The target was a flavin reductase from Micromonosporaceae.

Target sequence: MSGSRSHIPSRPLWYCHSCPGVPWPCPPARASLLAEYADDRTALAVYLGSNLYEALADLHRLRPNPGPDAAAVFARFLAWAVPPRAPYWPEGEPSRNQRP

Starting nanobody, numbered sequentially along the chain: QVQLVESGGGLVQAGDSLRLACAASGITVSTYAMGWFRQAPGKEREYIARISPINGRTYYADSVKGRYTISRDNAKNTAYLQMNSLKPEDTANYYCAATLQIGSLIRPEDFQYWGQGTQVTVSS

Co-folded model of the target and the binder:
């Protein structure tokens, strides 16, 4: 019965400590986070956002010109945890089910 | 630059209560998993409790469940361990720990940052 492996980021590059060459959050870390926050995905997003902020600061410090690609880092940290297309329809939007 | 500094340890009698504090700098306690471990002489470091980042869900080792309470004060950037009904077998050096990883990982290897420890001695 092996113990679970630690899937924590190695700063300042934020690779997973236990998954060689894999950026954190690695697949096992993502699974653990989804399970831990299954009943509060807003809290998960806030948690990952705080990590994203720290990662951007670390990566910027390492390579300030041109700096990190913020969109790529956002996708890595948050996009997998937020529904890719949360429908957003304001209440009362007229629905056109017919064309002329 | 991360520092965790424990305080509140001391000599108490069986049945007493003690509150340990872990003042953090270089991290924000609300966004890290915070945990407490203890180590008695000649023994391995034992998991006691942890509190999850953001949602504040708490978890306890069976040996202390019902007697200990972990909490945090985000304004003071401090985690706490309230220890009630202390027994001589609770005598140990108590360590605060922090990590970005969460879930059911309770081993010392799961934690990135550690304090220096504060001694709790419970006499009979």
């Amino acid at each position: 019965m092996s113990g679970s492996r630690s899937h924590i980021p190695s700063r300042p590059l934020w690779y997973c400590h236990s998954c060689p060459g894999v950026p954190w959050p690695c697949p096992p870390a993502r699974a653990s986070l989804l399970a831990e926050y299954a009943d509060d995905r807003t809290a998960l997003a806030v948690y990952l956002g705080s990590n994203l902020y720290e990662a951007l600061a670390d990566l910027h410090r390492l390579r300030p010109n041109p700096g990190p690609d913020a969109a790529a880092v956002f996708a890595r940290f948050l996009a997998w945890a937020v529904p890719p297309r949360a429908p957003y329809w304001p209440e009362g939007e007229p629905s056109r089910n017919q064309r002329p | 630059q991360v520092q965790l500094v424990e305080s509140g340890g001391g000599l108490v009698q069986a049945g007493d209560s003690l509150r340990l504090a872990c003042a953090a700098s270089g991290i924000t306690v609300s966004t890290y998993a915070m945990g407490w471990f203890r180590q008695a002489p000649g023994k391995e470091r034992e998991y006691i409790a942890r509190i999850s980042p953001i949602n504040g869900r708490t978890y306890y080792a069976d040996s202390v469940k019902g007697r200990y309470t972990i909490s945090r004060d985000n304004a003071k950037n401090t985690a706490y361990l309230q220890m009630n009904s202390l027994k001589p077998e609770d005598t140990a050096n108590y360590y605060c720990a922090a990590t970005l990883q969460i879930g059911s990982l309770i081993r010392p290897e799961d934690f990135q940052y550690w304090g220096q420890g504060t001694q709790v001695t419970v006499s009979s």

Every structure here was computed, and every verdict on binding came from a prediction rather than a measurement.

The first step swapped the binder's isoleucine 54 to methionine, aspartate 110 to glutamate and tyrosine 113 to glutamine. These probably left it binding less tightly, and the starting design remained the parent sequence. Ile54, in CDR2, had rested on the target's Ala43, Val46 and Tyr47, while the two CDR3 residues were peripheral. The variant could not be placed reliably, so its contacts offered no explanation.

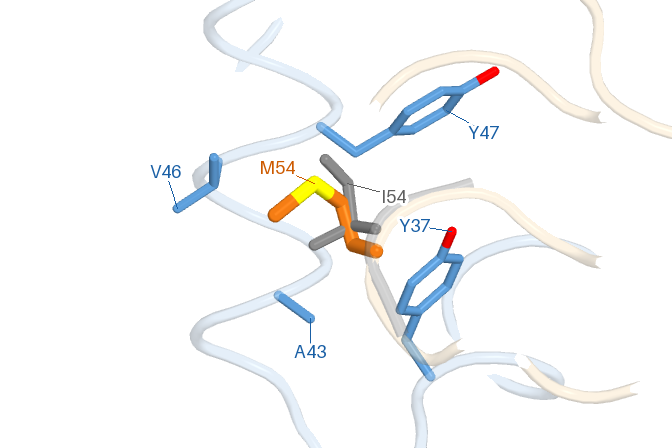
Isoleucine 54 to methionine near the target's Ala43, Val46 and Tyr47, with the old side chain gray, the new one orange and target residues blue. In every panel, a dashed line is a polar contact in that particular model; a bond that most other predictions lack is treated as absent in the text.

The next step combined tyrosine 59 to histidine, isoleucine 102 to leucine and aspartate 110 to lysine. This variant was expected to bind less tightly than the parent sequence and was dropped. Tyr59 had hydrogen-bonded to the target's Glu36, and Ile102 had lain against its Leu33, Glu36 and Tyr37. Again the model found no dependable arrangement, leaving the cause open.

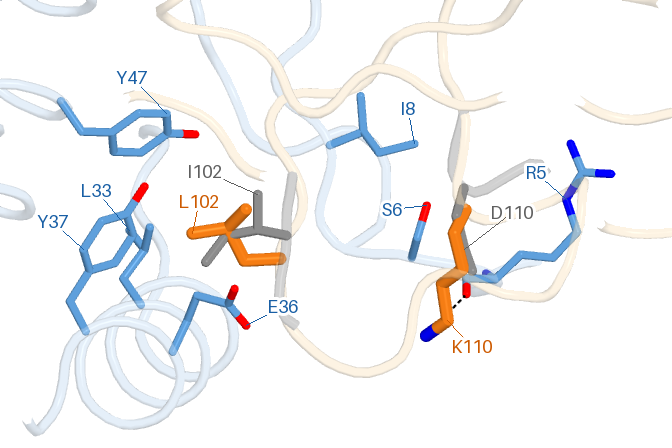
Isoleucine 102 to leucine and aspartate 110 to lysine, with the target's Ser6, Ile8, Leu33, Glu36 and Tyr37.

What threonine 31 to tyrosine and leucine 100 to lysine did to predicted binding was strengthen it greatly, and both were kept. In CDR1, Tyr31 retained the contact with the target's Ser50 and reached Glu54. In CDR3, Lys100 gave up leucine's contact with the target's Trp14 but gained a hydrogen bond to Asn51 and a salt bridge to Glu54. Lysine plausibly suited the site, its aliphatic stem lying along Pro9 and Tyr47 and its charge meeting an acid, though neither swap was tested alone.

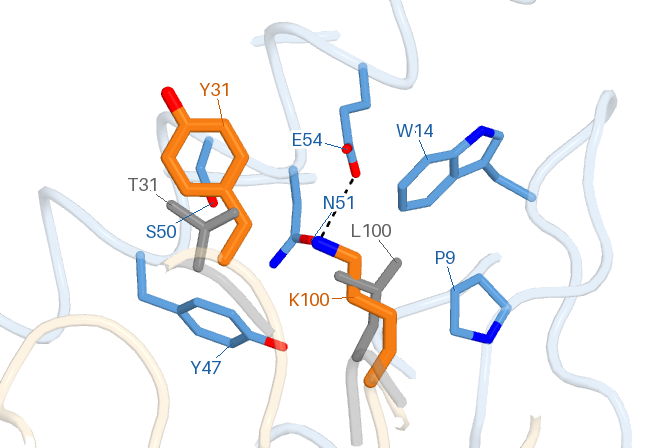
Leucine 100 to lysine and threonine 31 to tyrosine, with the target's Pro9, Tyr47, Ser50, Asn51 and Glu54.

With glycine 103 to lysine, the modelled interaction benefited, and the variant became the parent sequence. Glycine had made no lasting contact from this CDR3 position, whereas lysine hydrogen-bonded to the backbone of the target's Arg5. The binder's Ile102 also gained a backbone hydrogen bond to the target's Ser32, so the benefit may have come partly from the loop resettling.

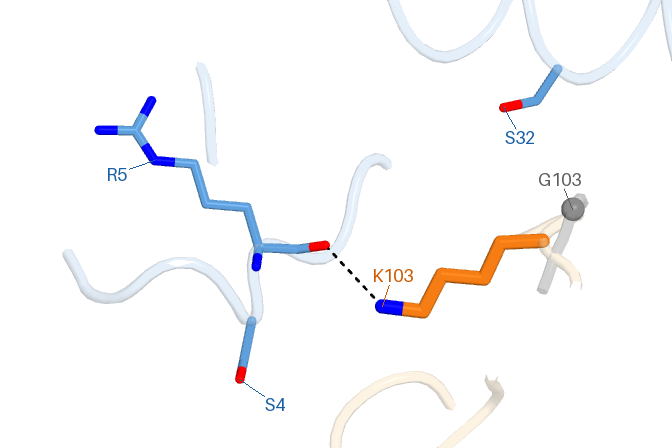
Glycine 103 to lysine, with the target's Ser4, Arg5 and Ser32.

On swapping glutamine 101 to glycine, predicted affinity increased, and this too was carried forward. Glutamine had hydrogen-bonded to the backbone of the target's His7 and leaned on Ile8, while glycine only brushed Ile8 and Tyr47. Elsewhere, however, the binder's Asn55 and Lys100 gained hydrogen bonds to the target's Glu36 and Ser50, respectively. Removing the side chain may have let the loops seat better.

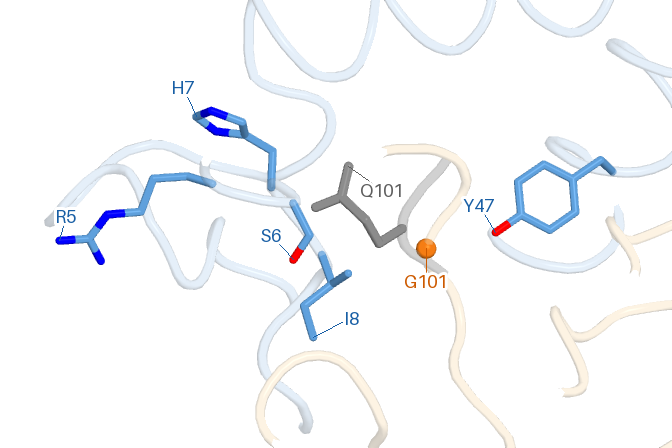
Glutamine 101 to glycine, with the target's His7, Ile8 and Tyr47.

Isoleucine 54 to valine with isoleucine 102 to valine probably left binding about as tight, so the parent sequence stood. Val54 still met the target's Ala43, Val46 and Tyr47, and Val102 kept isoleucine's partners while adding Ser32. Both patches apparently accepted a smaller branched hydrophobic residue.

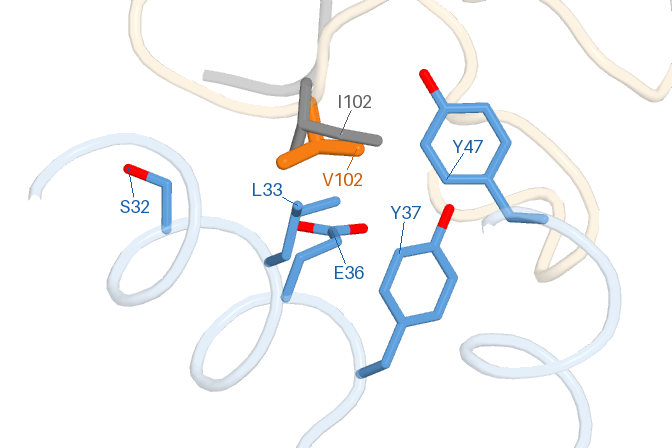
Isoleucine 102 to valine, with the target's Ser32, Leu33, Glu36, Tyr37 and Tyr47.

The variant carrying tyrosine 32 to histidine and arginine 57 to lysine was expected to bind less tightly and was set aside. The binder's Tyr32 had hydrogen-bonded to the target's Arg11 and Glu54, but the shorter histidine merely grazed Glu54. Lys57 improved on arginine's faint contact, bonding to the target's Glu36 backbone and pairing with Asp39. That made the lost tyrosine the likelier cause.

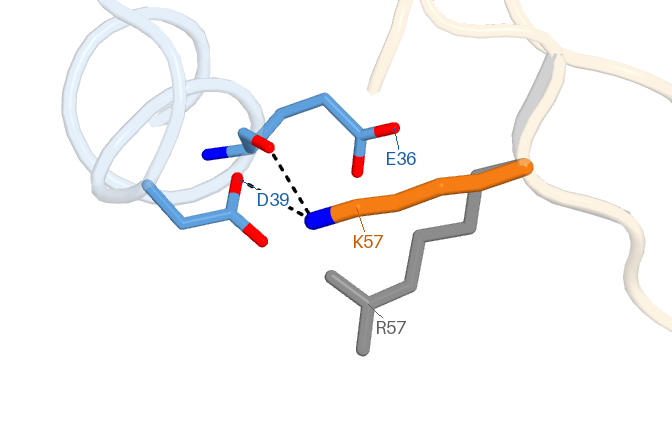
Arginine 57 to lysine, with the target's Glu36 and Asp39.

The predicted effect of asparagine 55 to glycine was to weaken binding sharply, and it was not kept. From CDR2, Asn55 had hydrogen-bonded to the target's Glu36 and rested against Tyr37. Glycine did neither, and the binder's Ile102 also lost touch with Tyr37. The asparagine may have steadied this whole part of the interface.

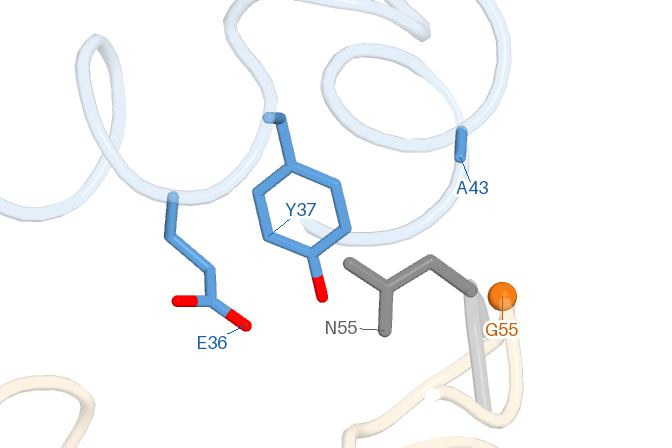
Asparagine 55 to glycine, with the target's Glu36, Tyr37 and Ala43.

With leucine 105 to isoleucine, the computed interaction was essentially unaffected, and the parent sequence was retained. Either residue only skimmed the target's Ser6 and Ile8, so the branching of this CDR3 side chain presumably mattered little.

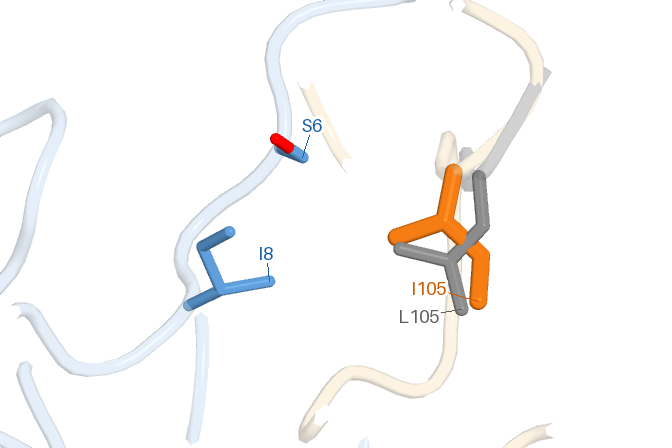
Leucine 105 to isoleucine, with the target's Ser6 and Ile8.

When tyrosine 59 to histidine came with serine 104 to leucine and glutamine 112 to leucine, predicted affinity decreased, and none was adopted. His59 lost the hydrogen bond to the target's Glu36. Leu104 traded one to the target's Ser4 for packing along Ser4, Arg5 and Ser6, and Leu112 could not make glutamine's bond to the Pro9 backbone. Every swap removed a polar link, so the blame could not be apportioned.

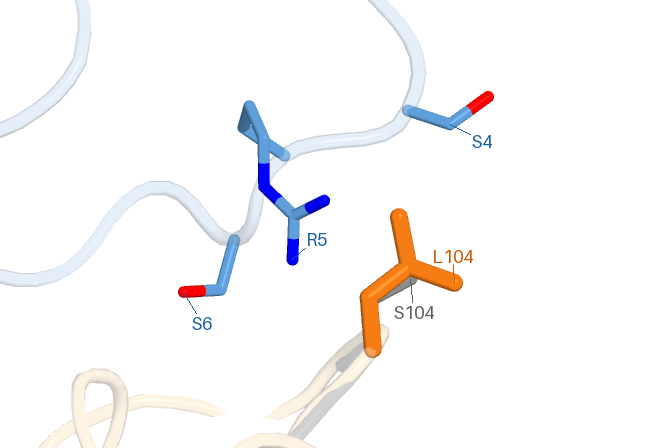
Serine 104 to leucine, with the target's Ser4, Arg5 and Ser6.

Together, tyrosine 31 to serine, serine 52 to glycine and asparagine 55 to threonine probably left the binder holding far less tightly, and they were discarded. Ser31 found a hydrogen bond to the target's Glu54 in place of tyrosine's contact with Ser50. But the binder's positions 52, 55 and 59 all lost their bonds to the target's Glu36, and Pro53 lost its backbone bond to Tyr37. CDR2 seemed to have loosened as a whole.

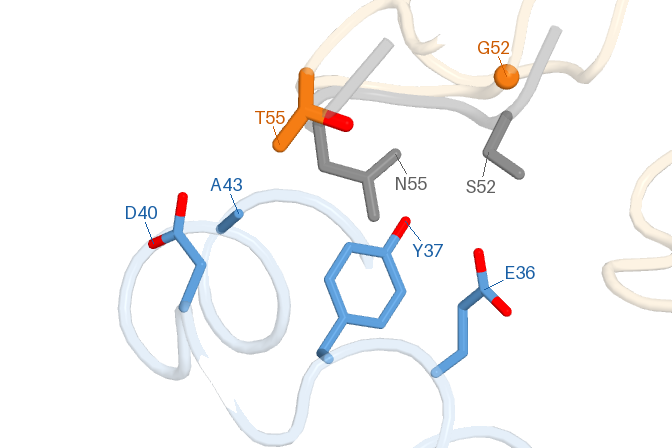
Asparagine 55 to threonine and serine 52 to glycine, with the target's Glu36, Tyr37, Asp40 and Ala43.

The tyrosine 113 to leucine variant was expected to bind about as well as the parent sequence, which stayed in place. Tyrosine had only brushed the target's Arg11 and leucine made no persistent contact, as befitted a position at the rim.

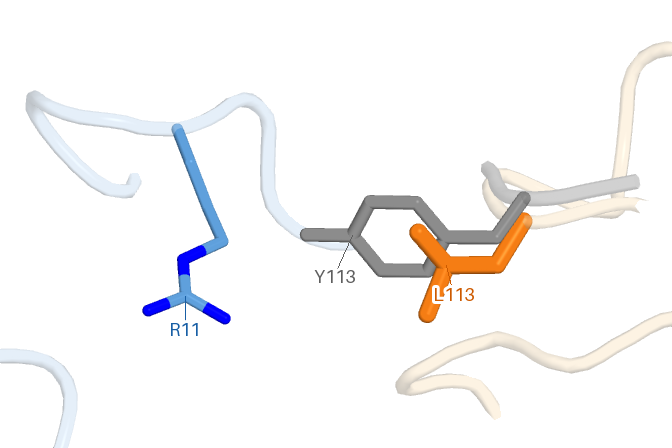
Tyrosine 113 to leucine, with the target's Arg11.

What glycine 101 to phenylalanine did to modelled binding was weaken it, so glycine stayed. The ring made new contacts with the target's His7, Ile8, Ala29 and Ser32. Meanwhile the binder's Asn55 lost its bond to the target's Glu36, and Ile102 left Tyr37, undoing gains that had arrived with glycine. The added bulk seemed to make its contacts at the expense of others.

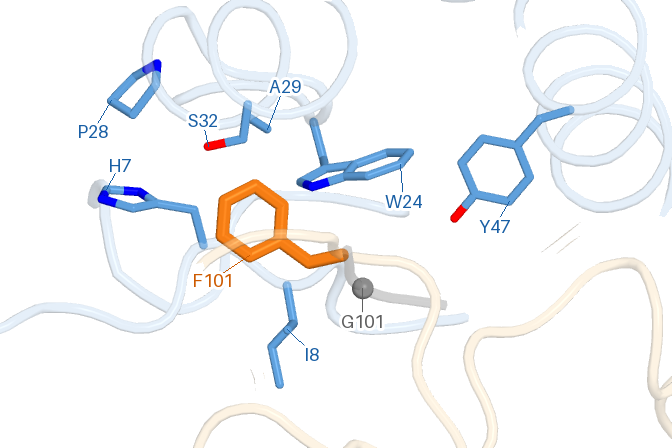
Glycine 101 to phenylalanine, with the target's His7, Ile8, Ala29 and Ser32.

With serine 104 to aspartate and tyrosine 113 to aspartate, the predicted interaction was about unchanged, and the parent sequence stood. Asp104 gave up serine's hydrogen bond to the target's Ser4, and Asp113 made no regular contact. Neither that bond nor the tyrosine appeared essential here.

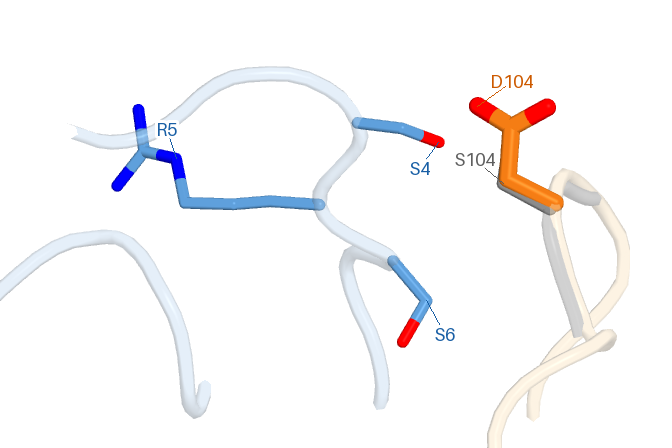
Serine 104 to aspartate, with the target's Ser4, Arg5 and Ser6.

On combining serine 52 to leucine, lysine 103 to glycine and arginine 107 to serine, computed affinity increased, giving a new parent sequence. Leu52 lay against the target's Glu36 instead of hydrogen-bonding to it, and Asn55 lost its bond there too. Lys103, by then resting on the target's Ser32, reverted to a glycine with only glancing contacts, and Ser107 shed arginine's faint ones.

The binder's Ile102 shifted away from the target's Tyr37 and Tyr47 toward Ala29 and Ser32, forming a main-chain hydrogen bond with His7. That repositioning may have explained the gain, as might having less positive charge near the target's Arg5. Since Lys103 had helped earlier, its value seemed to depend on context, and no single swap could be credited.

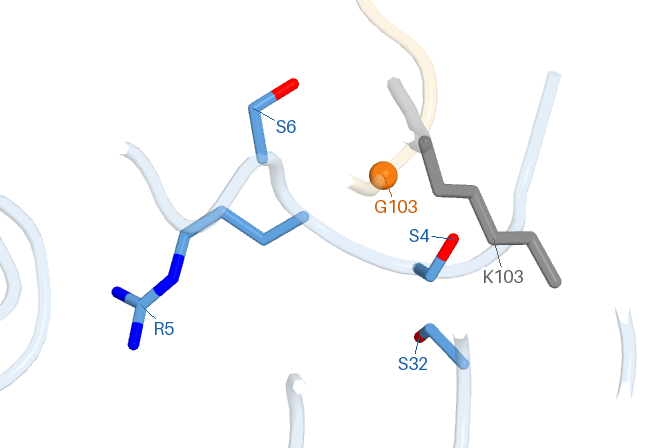
Lysine 103 to glycine, with the target's Ser4, Arg5, Ser6 and Ser32.

Glycine 101 to asparagine probably left the binder gripping far less tightly and was rejected. Glycine's backbone had by now formed a hydrogen bond to the target's Tyr47. Asparagine lost it and leaned on Ile8, while the binder's Ile102 came away from the target's His7, Ala29 and Ser32. Even a modest side chain here apparently unseated the loop.

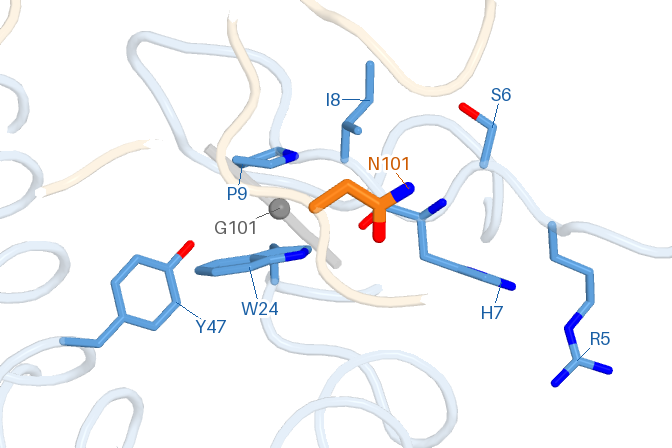
Glycine 101 to asparagine, with the target's His7, Ile8 and Tyr47.

The variant with isoleucine 54 to valine, lysine 100 to histidine and isoleucine 102 to valine was expected to bind less tightly, and the parent sequence was kept. His100 hydrogen-bonded to the target's Arg11 and Asn51 but lacked lysine's salt bridge to Glu54 and bond to Ser50. The valine pair had been tolerated before, which pointed to histidine. Still, although Val54 held its contacts, Val102 this time lost the target's Ser32 and Glu36 and may have contributed.

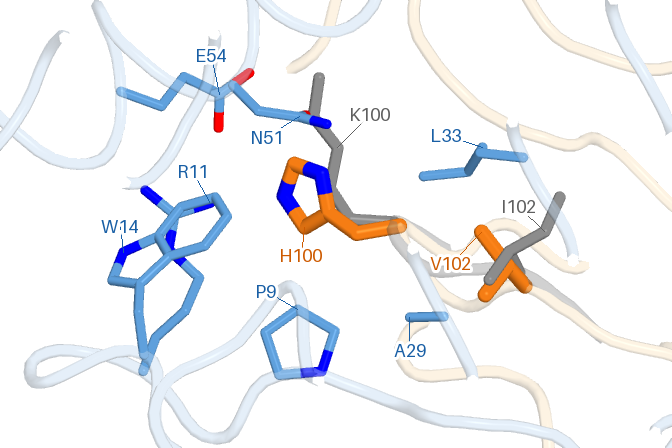
Lysine 100 to histidine and isoleucine 102 to valine, with the target's Arg11, Ala29, Leu33, Asn51 and Glu54.

The predicted effect of proline 53 to isoleucine, asparagine 55 to tryptophan and glycine 101 to leucine was to weaken binding greatly, and all were dropped. The original residues had each engaged the target's Tyr37 or Tyr47, with Pro53 meeting both. Crowding from the larger side chains was plausible, but without a trustworthy model of the complex it remained a guess.

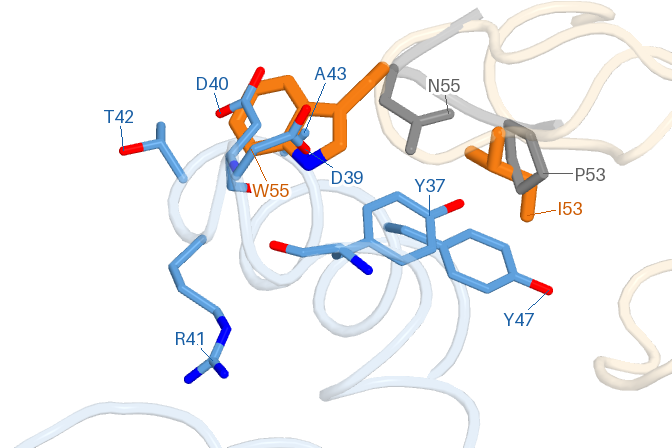
Asparagine 55 to tryptophan and proline 53 to isoleucine, laid onto the parent sequence's pose beside the target's Tyr37, Asp39, Ala43 and Tyr47.

With tyrosine 59 to aspartate and aspartate 110 to lysine, the modelled interaction suffered badly, and the parent sequence stood. Asp59 lost the bond to the target's Glu36, whose charge it would tend to repel. Lys110 still lay against the target's Ser6 and Ile8 but lacked aspartate's hydrogen bond to Ser6, and the binder's Ile102 lost its main-chain link to the target's His7. Either swap could have been responsible.

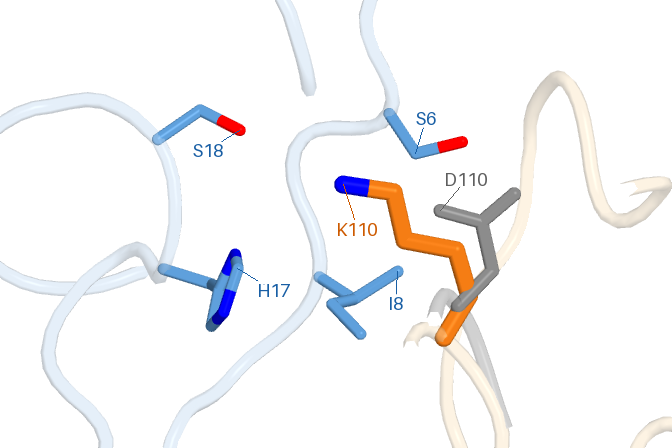
Aspartate 110 to lysine, with the target's Ser6 and Ile8.

The best design overall carried threonine 31 to tyrosine, serine 52 to leucine, leucine 100 to lysine, glutamine 101 to glycine and arginine 107 to serine. Its interface was modelled with confidence, and it was predicted to bind far more tightly than the starting nanobody.

Final sequence: QVQLVESGGGLVQAGDSLRLACAASGITVSYYAMGWFRQAPGKEREYIARILPINGRTYYADSVKGRYTISRDNAKNTAYLQMNSLKPEDTANYYCAATKGIGSLISPEDFQYWGQGTQVTVSS

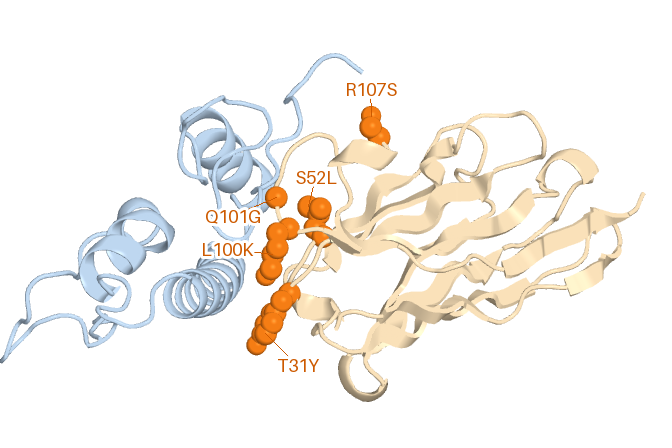
The whole final complex, with the target pale blue, the binder pale orange and side chains that differ from the start as orange spheres.

The predictions favored a binder that gripped the target's helical face and adjoining N-terminal loop together. Around the target's Ser50, Asn51 and Glu54, they favored the long, positive Lys100 alongside tyrosines at binder positions 31 and 32. Around its Glu36 and Tyr37, they favored keeping the binder's Pro53, Asn55 and the hydrogen-bonding Tyr59, with Leu52 beside them and a basic residue at 57 facing the target's Asp39. Branched hydrophobic side chains suited binder position 54, against the target's Ala43, Val46 and Tyr47, and position 102, against Ala29 and Leu33.

Glycine was the clear preference at binder position 101, apparently letting CDR3 lie close enough for backbone hydrogen bonds, while the binder's Ser104, Asp110 and Gln112 made polar links to the target's N-terminal loop. Positions 104, 105 and 113 tolerated some change. The predictions argued most directly against a side chain at 101 or removing the one at 55 and, from combined swaps only, against histidine at 32 or 100 and replacing Tyr59 or Asp110.